The starting design was a 93-residue helical minibinder, modelled against the minor tail protein of Phrappuccinovirus (the target sequence may be just one domain of it). Every structure and effect described here was computed rather than measured.

Target: MIMERPQTYREAADWFVEGKLTFDQLHDAMGYLPPPETRREPQSLADIYDIADEPRGPNSTFWIAVLETCGKITLDQLVELLETVAEIHR

Starting design: MSEEAKEKMKELIKEIIKIVKEKGGDKETVKKVLEAILKLAATKGKISVEIIQDLIDILRKKIKKMNIDEETKKELLELIDELLEEILKILLS

Predicted complex (target, then binder):
Amino acid sequence: MIMERPQTYREAADWFVEGKLTFDQLHDAMGYLPPPETRREPQSLADIYDIADEPRGPNSTFWIAVLETCGKITLDQLVELLETVAEIHR
Amino acid sequence: MSEEAKEKMKELIKEIIKIVKEKGGDKETVKKVLEAILKLAATKGKISVEIIQDLIDILRKKIKKMNIDEETKKELLELIDELLEEILKILLS
């Protein structure tokens, strides 16, 4: 039984900031977290902007992107994490 | 994937990077984000769409925070809009 691991991208990001996960453990989480939330498919540029303004749930890759915005991981690390998500959940 | 849309994306990416470099901005960061977007656009999955939107948000934030003039920021954001239109052609094809 795995007793202590994050269940969402937000939890994984929070635990990383708190020092409870190493980067390698965060990267491992990209492989076992549930498929990230997906929003409606944009049909126009206006849709992209409208969708961008919508609040994100806890299992959104948004929370991983926030780590780079806040300087907790490098851009190279972010790209590695996000490409892994795209590969695992294709 | 349309080769025309992919080639247009590449040309827009080159133009964006050129402008950032000429104005003294952080071209390496912009290049890295744009290259990741291009790679993901070729996969066309719904997860790739979500990630592309995350990366576009990052790109816009980095441009808005750059130490460059506001007219240049507006021009770059307009080029990013053109890039998004090419991405939509790929996604909707």
């Amino acid at each position: 039984m795995i007793m202590e691991r994050p269940q969402t991208y937000r939890e994984a990001a929070d635990w990383f900031v708190e020092g409870k996960l190493t980067f390698d453990q965060l990267h491992d989480a990209m492989g076992y977290l549930p498929p990230p939330e997906t929003r409606r498919e944009p049909q126009s540029l206006a849709d992209i902007y409208d969708i961008a303004d919508e609040p994100r749930g806890p299992n959104s890759t948004f929370w991983i992107a926030v780590l780079e915005t806040c300087g907790k991981i490098t851009l190279d690390q972010l790209v590695e994490l996000l490409e892994t998500v795209a590969e695992i959940h294709r | 994937m349309s080769e025309e849309a992919k080639e247009k994306m590449k040309e827009l990416i080159k133009e964006i990077i050129k402008i950032v470099k000429e104005k003294g901005g952080d071209k390496e960061t912009v290049k890295k984000v744009l290259e990741a977007i291009l790679k993901l656009a070729a996969t066309k999955g719904k997860i790739s769409v979500e990630i592309i939107q995350d990366l576009i948000d990052i790109l816009r934030k980095k441009i808005k925070k750059m130490n460059i003039d506001e007219e240049t920021k507006k021009e770059l954001l307009e080029l990013i809009d053109e890039l998004l239109e090419e991405i939509l052609k790929i996604l909707l094809s």

The binder's second helix lay against the target's Leu75, Asp76 and Glu83. Its third helix ran across the target's Leu78, Leu82 and Val85 and formed salt bridges with Arg39, Arg56 and Glu68. Its fourth covered the target's Pro42, Leu45, Ile48 and Tyr49. All mutations were in the binder, and each round built on the best design so far, the current lead.

In the first round, carrying A36V/E50H, the binder was predicted to bind much less readily. Val36 settled onto the target's Val79, which alanine had only grazed. His50 kept a hydrogen bond to the backbone of target Arg39 but lacked the glutamate's salt bridge. That lost charge pair was a plausible cause, though the mutations were not separated.

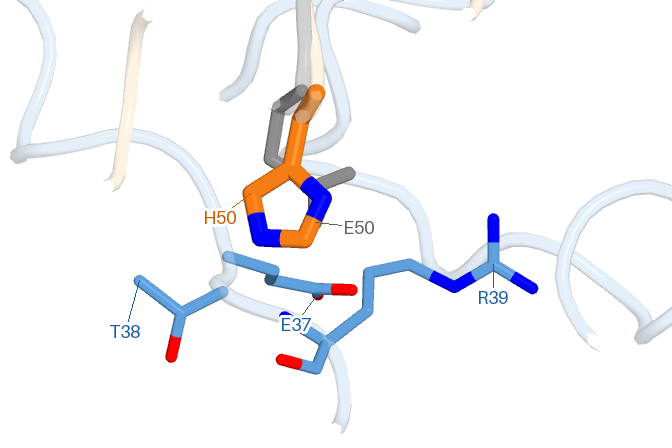
E50H beside target Glu37, Thr38 and Arg39, with the old side chain gray, the new one orange and target residues blue. Here and below, any dashes link polar atoms that lie close in one sampled model; only those that persist from model to model count as bonds in the text.

With Q53M, the modelled complex seemed more tightly bound, and this variant became the current lead. Gln53, in the third helix, had only brushed the target's Arg39, Ile48 and Ile51. Methionine nestled against both isoleucines, suggesting that a flexible, nonpolar side chain suited this greasy patch better than an amide.

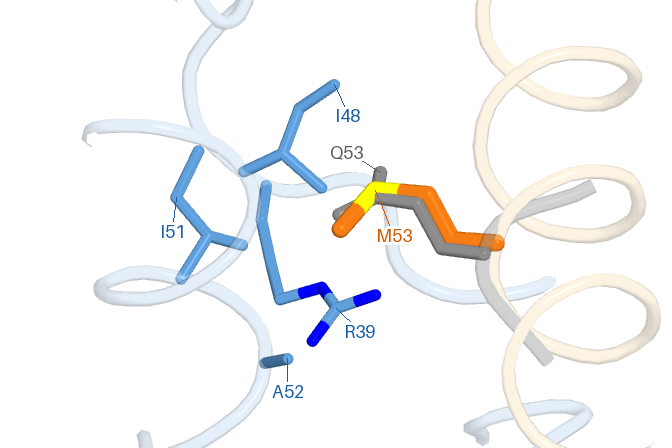
Q53M with target Arg39, Ile48, Ile51 and Ala52.

The A36P/K44F variant's predicted engagement intensified, and both mutations were carried forward. Pro36 rested on target Val79, while loop position 44 made no lasting contact as either residue. The binder's Leu91 also gained target Glu41 and Pro42, and its Thr29 left target Leu75. The binder may have shifted slightly, but neither mutation could be credited alone.

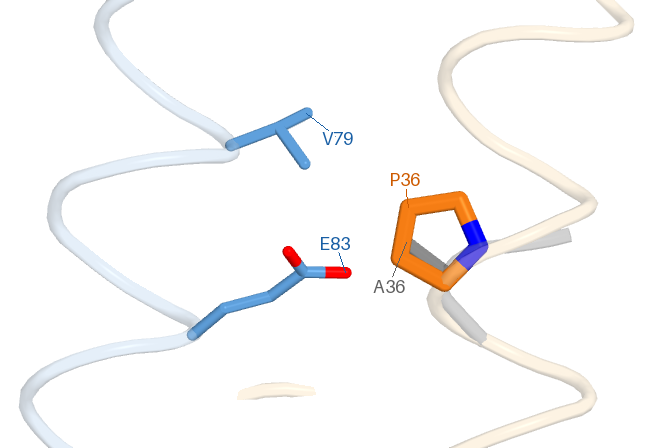
A36P near target Val79 and Glu83.

Edited by I58V, the binder was expected to bind about as strongly, so the current lead stayed. Ile58 had pressed on target Ala65 and Leu78, whereas the shorter valine only skimmed its neighbors. A salt bridge from binder Lys39 to target Glu83 may have compensated.

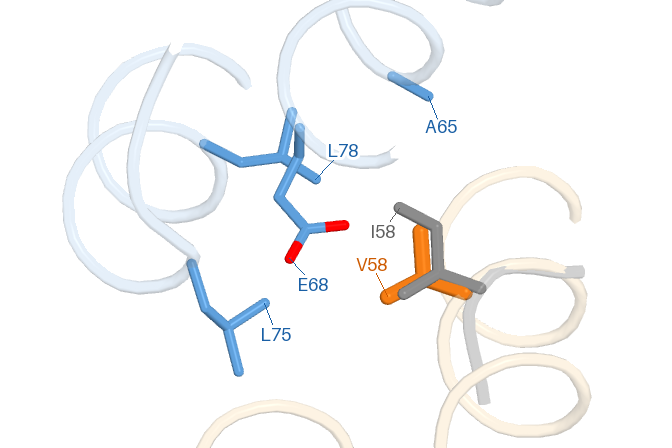
I58V among target Ala65, Glu68, Leu75 and Leu78.

Swapping in M53Q gave a much weaker predicted binder. The restored glutamine abandoned target Ile48 and Ile51 to hydrogen-bond with Arg39, and binder Asp54 traded target Arg56 for Arg39. This reversal supported the inference that position 53 served best making nonpolar contact.

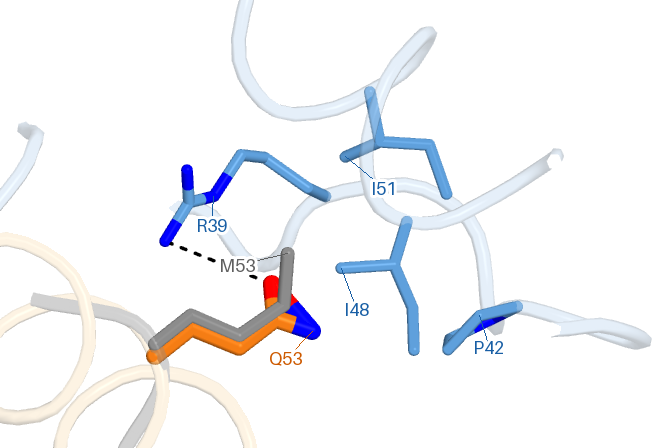
M53Q with target Arg39, Pro42, Ile48 and Ile51.

The computed affinity of K46S/L55I was far lower than the current lead's. Ser46, in the loop, still touched target Thr38, but Ile55 hardly reached target Leu82, where leucine had fitted closely. Isoleucine branches nearer the backbone, so altered shape was a reasonable suspect, although the serine could have contributed.

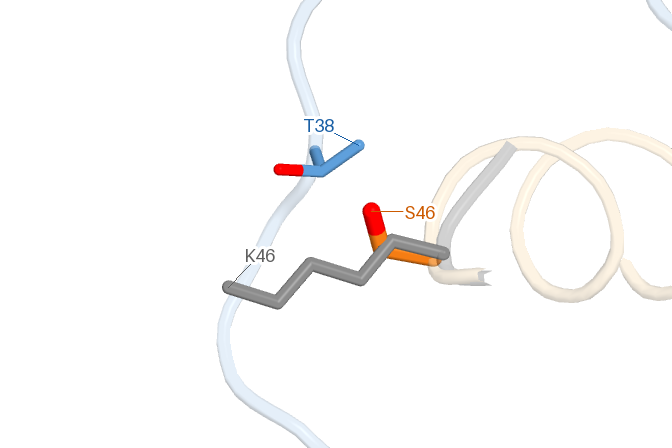
K46S beside target Thr38.

Bearing L55A/L88M, the binder was predicted to bind far less readily. No reliable bound arrangement emerged, so the new contacts were unknown. The pair replaced two well-seated leucines, one on target Leu82 and the other on target Pro42, Ser44 and Ile48.

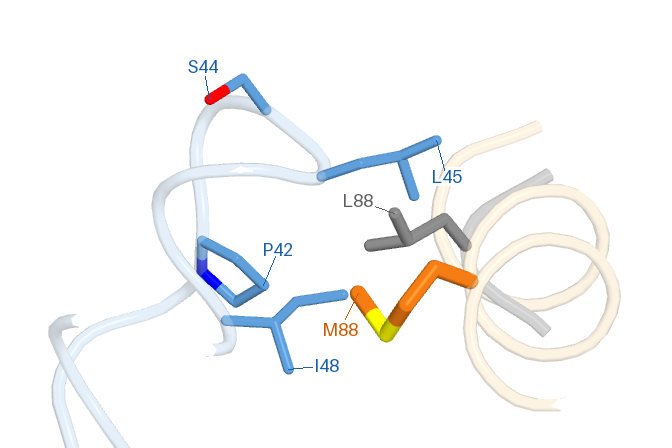
L88M with target Pro42, Ser44, Leu45 and Ile48.

With L84P, the predicted complex looked much looser. Pro84 kept target Ile48 but lost Leu45, and binder Arg60 came away from target Tyr49. Proline has no backbone amide hydrogen to donate, so here it probably distorted the fourth helix.

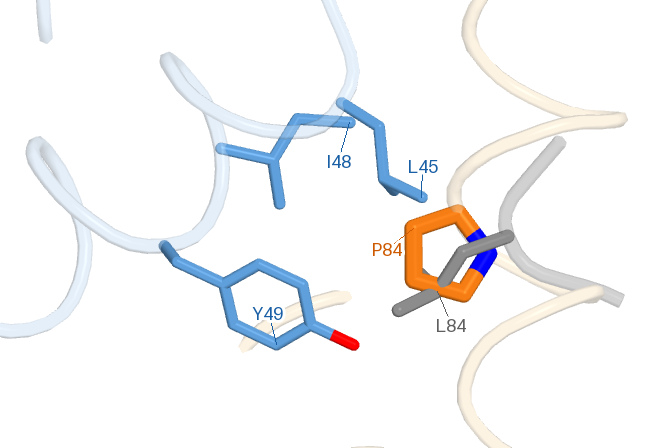
L84P near target Leu45, Ile48 and Tyr49.

The K46E/D54E variant's computed engagement faded. Glu46 still lay on target Thr38. Asp54 had paired with target Arg56, hydrogen-bonded to Thr61 and touched Ala65. The longer glutamate reached both Arg39 and Arg56 but left Thr61 and Ala65 for Phe62, so an extra salt bridge did not guarantee a gain.

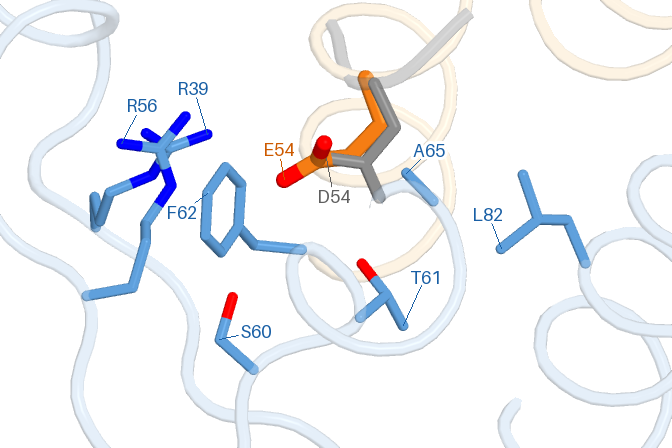
D54E among target Arg39, Arg56, Ser60, Thr61, Phe62, Ala65 and Leu82.

Once given E85F, the binder was expected to bind less strongly. Glu85 had been at the fringe of target Leu45, and phenylalanine found no stable partner. Binder Arg60 lost target Tyr49 and binder Asp81 lost target Leu45, hinting that the ring unsettled its neighbors.

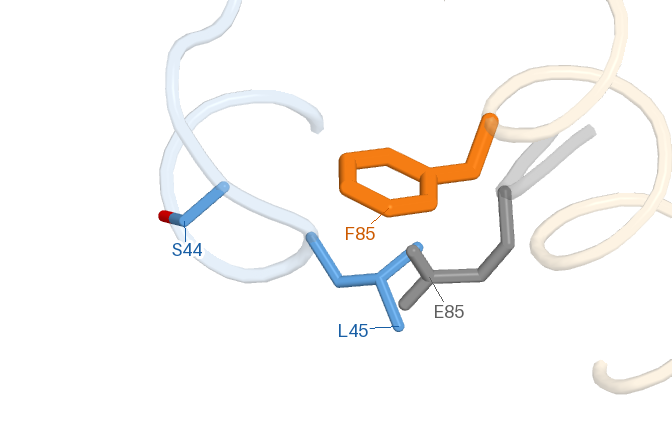
E85F beside target Ser44 and Leu45.

Introducing P36D/E50D left a far weaker predicted binder, with no trustworthy placement on the target. One mutation put a charge where proline had met the nonpolar target Val79, and the other shortened the acid that reached target Arg39. Either could have been responsible.

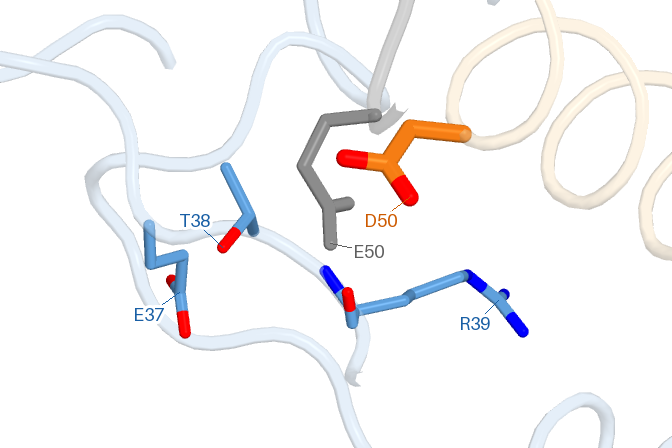
E50D near target Glu37, Thr38 and Arg39.

The modelled affinity of D54E/L84A was lower than the current lead's. Glu54 retained target Arg56 but again exchanged Thr61 for Phe62, while the small Ala84 scarcely met target Leu45 and Ile48. Both glutamate variants had lost the Thr61 hydrogen bond, suggesting that aspartate's length fitted better, though each carried a second mutation.

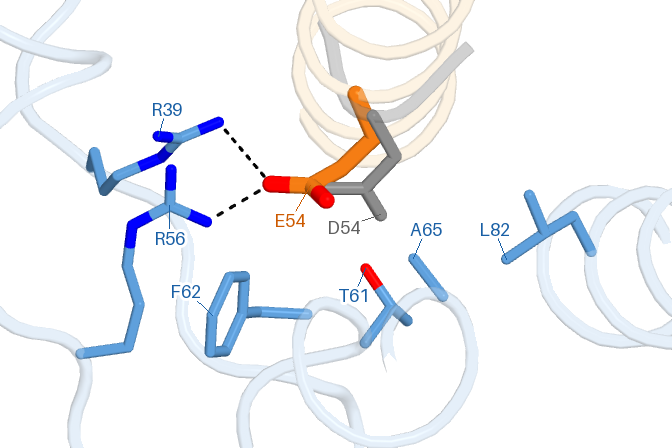
D54E with target Arg39, Arg56, Thr61, Phe62, Ala65 and Leu82.

With R60K/L92F in place, the binder was predicted to bind less readily. Lysine kept the charge but neither arginine's hydrogen bond to target Tyr49 nor its packing there, perhaps for want of the broad, flat guanidinium group. Phe92 held target Glu41 but let go of Gln43.

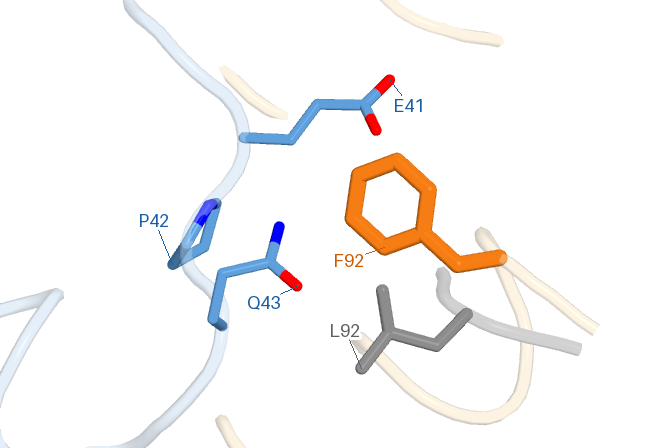
L92F beside target Glu41, Pro42 and Gln43.

With T43E, the modelled complex seemed about as tightly bound, and the mutation was not kept. Neither side chain at this loop position touched the target consistently, which probably explained why the added charge mattered little.

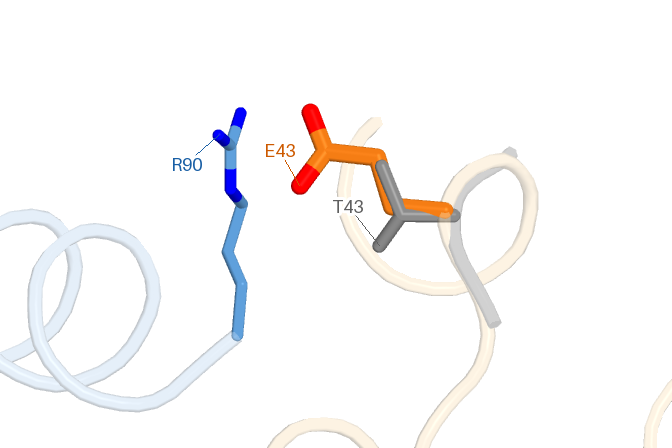
T43E with target Arg90.

The L88S variant's predicted engagement fell sharply. Leu88 had spanned target Pro42, Ser44 and Ile48, while the small, polar serine only grazed Leu45 and Ile48. Binder Arg60 also lost target Tyr49. This single mutation suggested that Leu88 anchored the fourth helix.

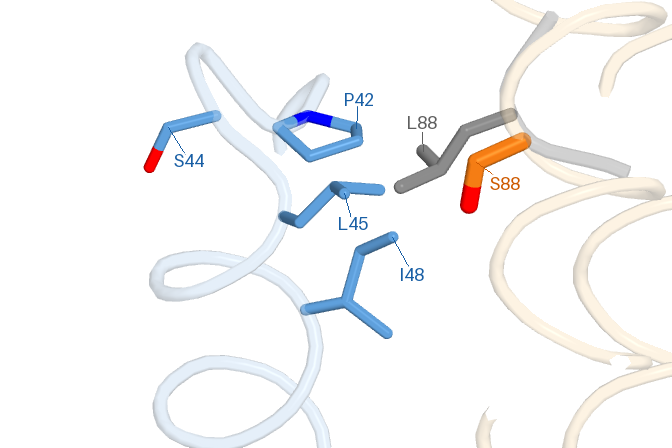
L88S among target Pro42, Ser44, Leu45 and Ile48.

Edited by D81E/L88I, the binder was expected to bind less strongly. Glu81 preserved the hydrogen bond to target Tyr49 but not the packing on Leu45 and Tyr49, and Ile88 retained only target Ile48. Binder Arg60 again left target Tyr49. Even conservative replacements apparently fitted this surface less well.

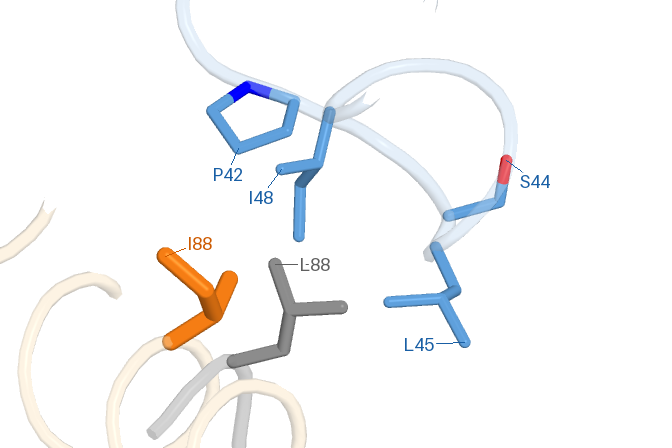
L88I with target Pro42, Ser44, Leu45 and Ile48.

Swapping in I58Y/K62L produced a much weaker predicted binder that could not be placed with confidence. Tyrosine may have been too bulky for the space by target Ala65 and Leu78, and leucine could not replace lysine's salt bridge to target Glu68.

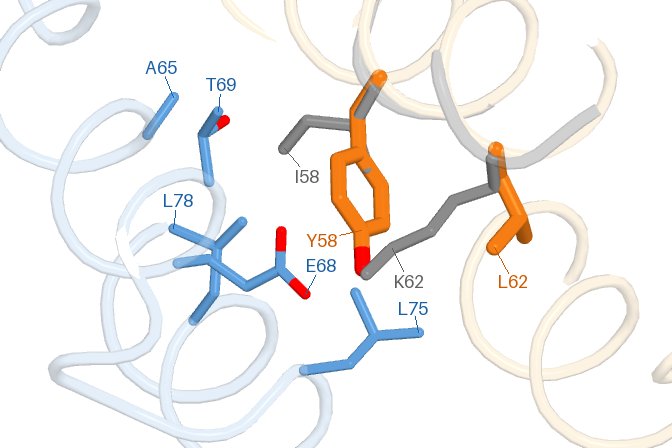
I58Y/K62L laid onto the earlier design's pose, with target Ala65, Glu68, Thr69, Leu75 and Leu78.

The computed affinity of V49F/I51L was higher than the current lead's, and both mutations were kept. Binder Val49 had by then no persistent contact, whereas phenylalanine reached target Pro42 and Ile48. Binder Leu51 stayed on target Val85 and Ala86 while exchanging Leu82 for Thr61. The ring plausibly filled an open nonpolar space, but the two contributions were not separated.

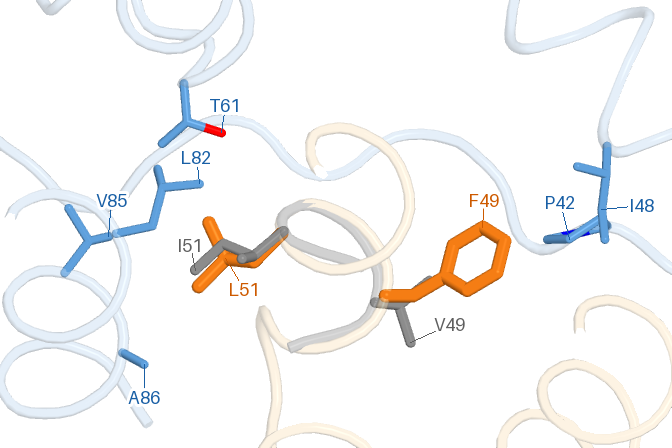
V49F/I51L among target Pro42, Ile48, Thr61, Leu82, Val85 and Ala86.

That variant, A36P/K44F/V49F/I51L/Q53M relative to the start, was the best overall. It was predicted to bind far better than the starting design, with a confidently modelled interface.

Final design: MSEEAKEKMKELIKEIIKIVKEKGGDKETVKKVLEPILKLAATFGKISFELIMDLIDILRKKIKKMNIDEETKKELLELIDELLEEILKILLS

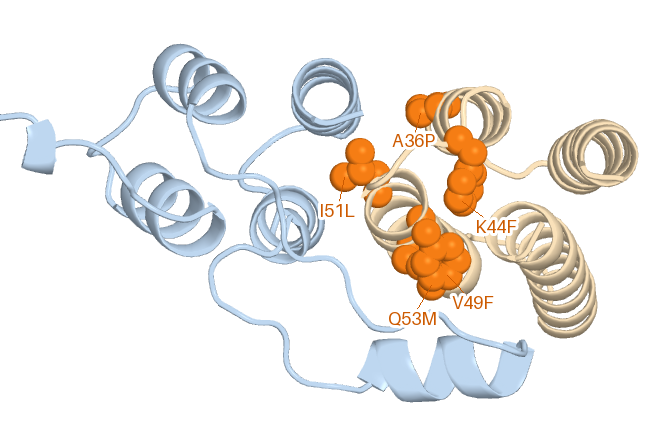
The whole final complex, with the target pale blue, the binder pale orange and side chains that differ from the start as orange spheres.

The predictions favored nonpolar cover for the target's Pro42, Leu45 and Ile48. Single mutations supported methionine at binder position 53 and leucine at 88, and Phe49 and Leu84 also served this region. On the target's Leu78, Val79, Leu82, Val85 and Ala86, the favored binder residues were Pro36, Leu51, Leu55 and isoleucine or valine at 58, though this evidence came mostly from paired mutations.

Around those patches, the predictions favored polar side chains of the right reach, again largely judged from pairs. Binder Glu50 met target Arg39, Asp54 met target Arg56 and Thr61, Lys62 met target Glu68, and Arg60 and Asp81 both met target Tyr49. They argued against small or polar residues at the nonpolar anchors, proline at 84, an aromatic ring at 85, and assuming that a chemically similar side chain would keep the same contacts.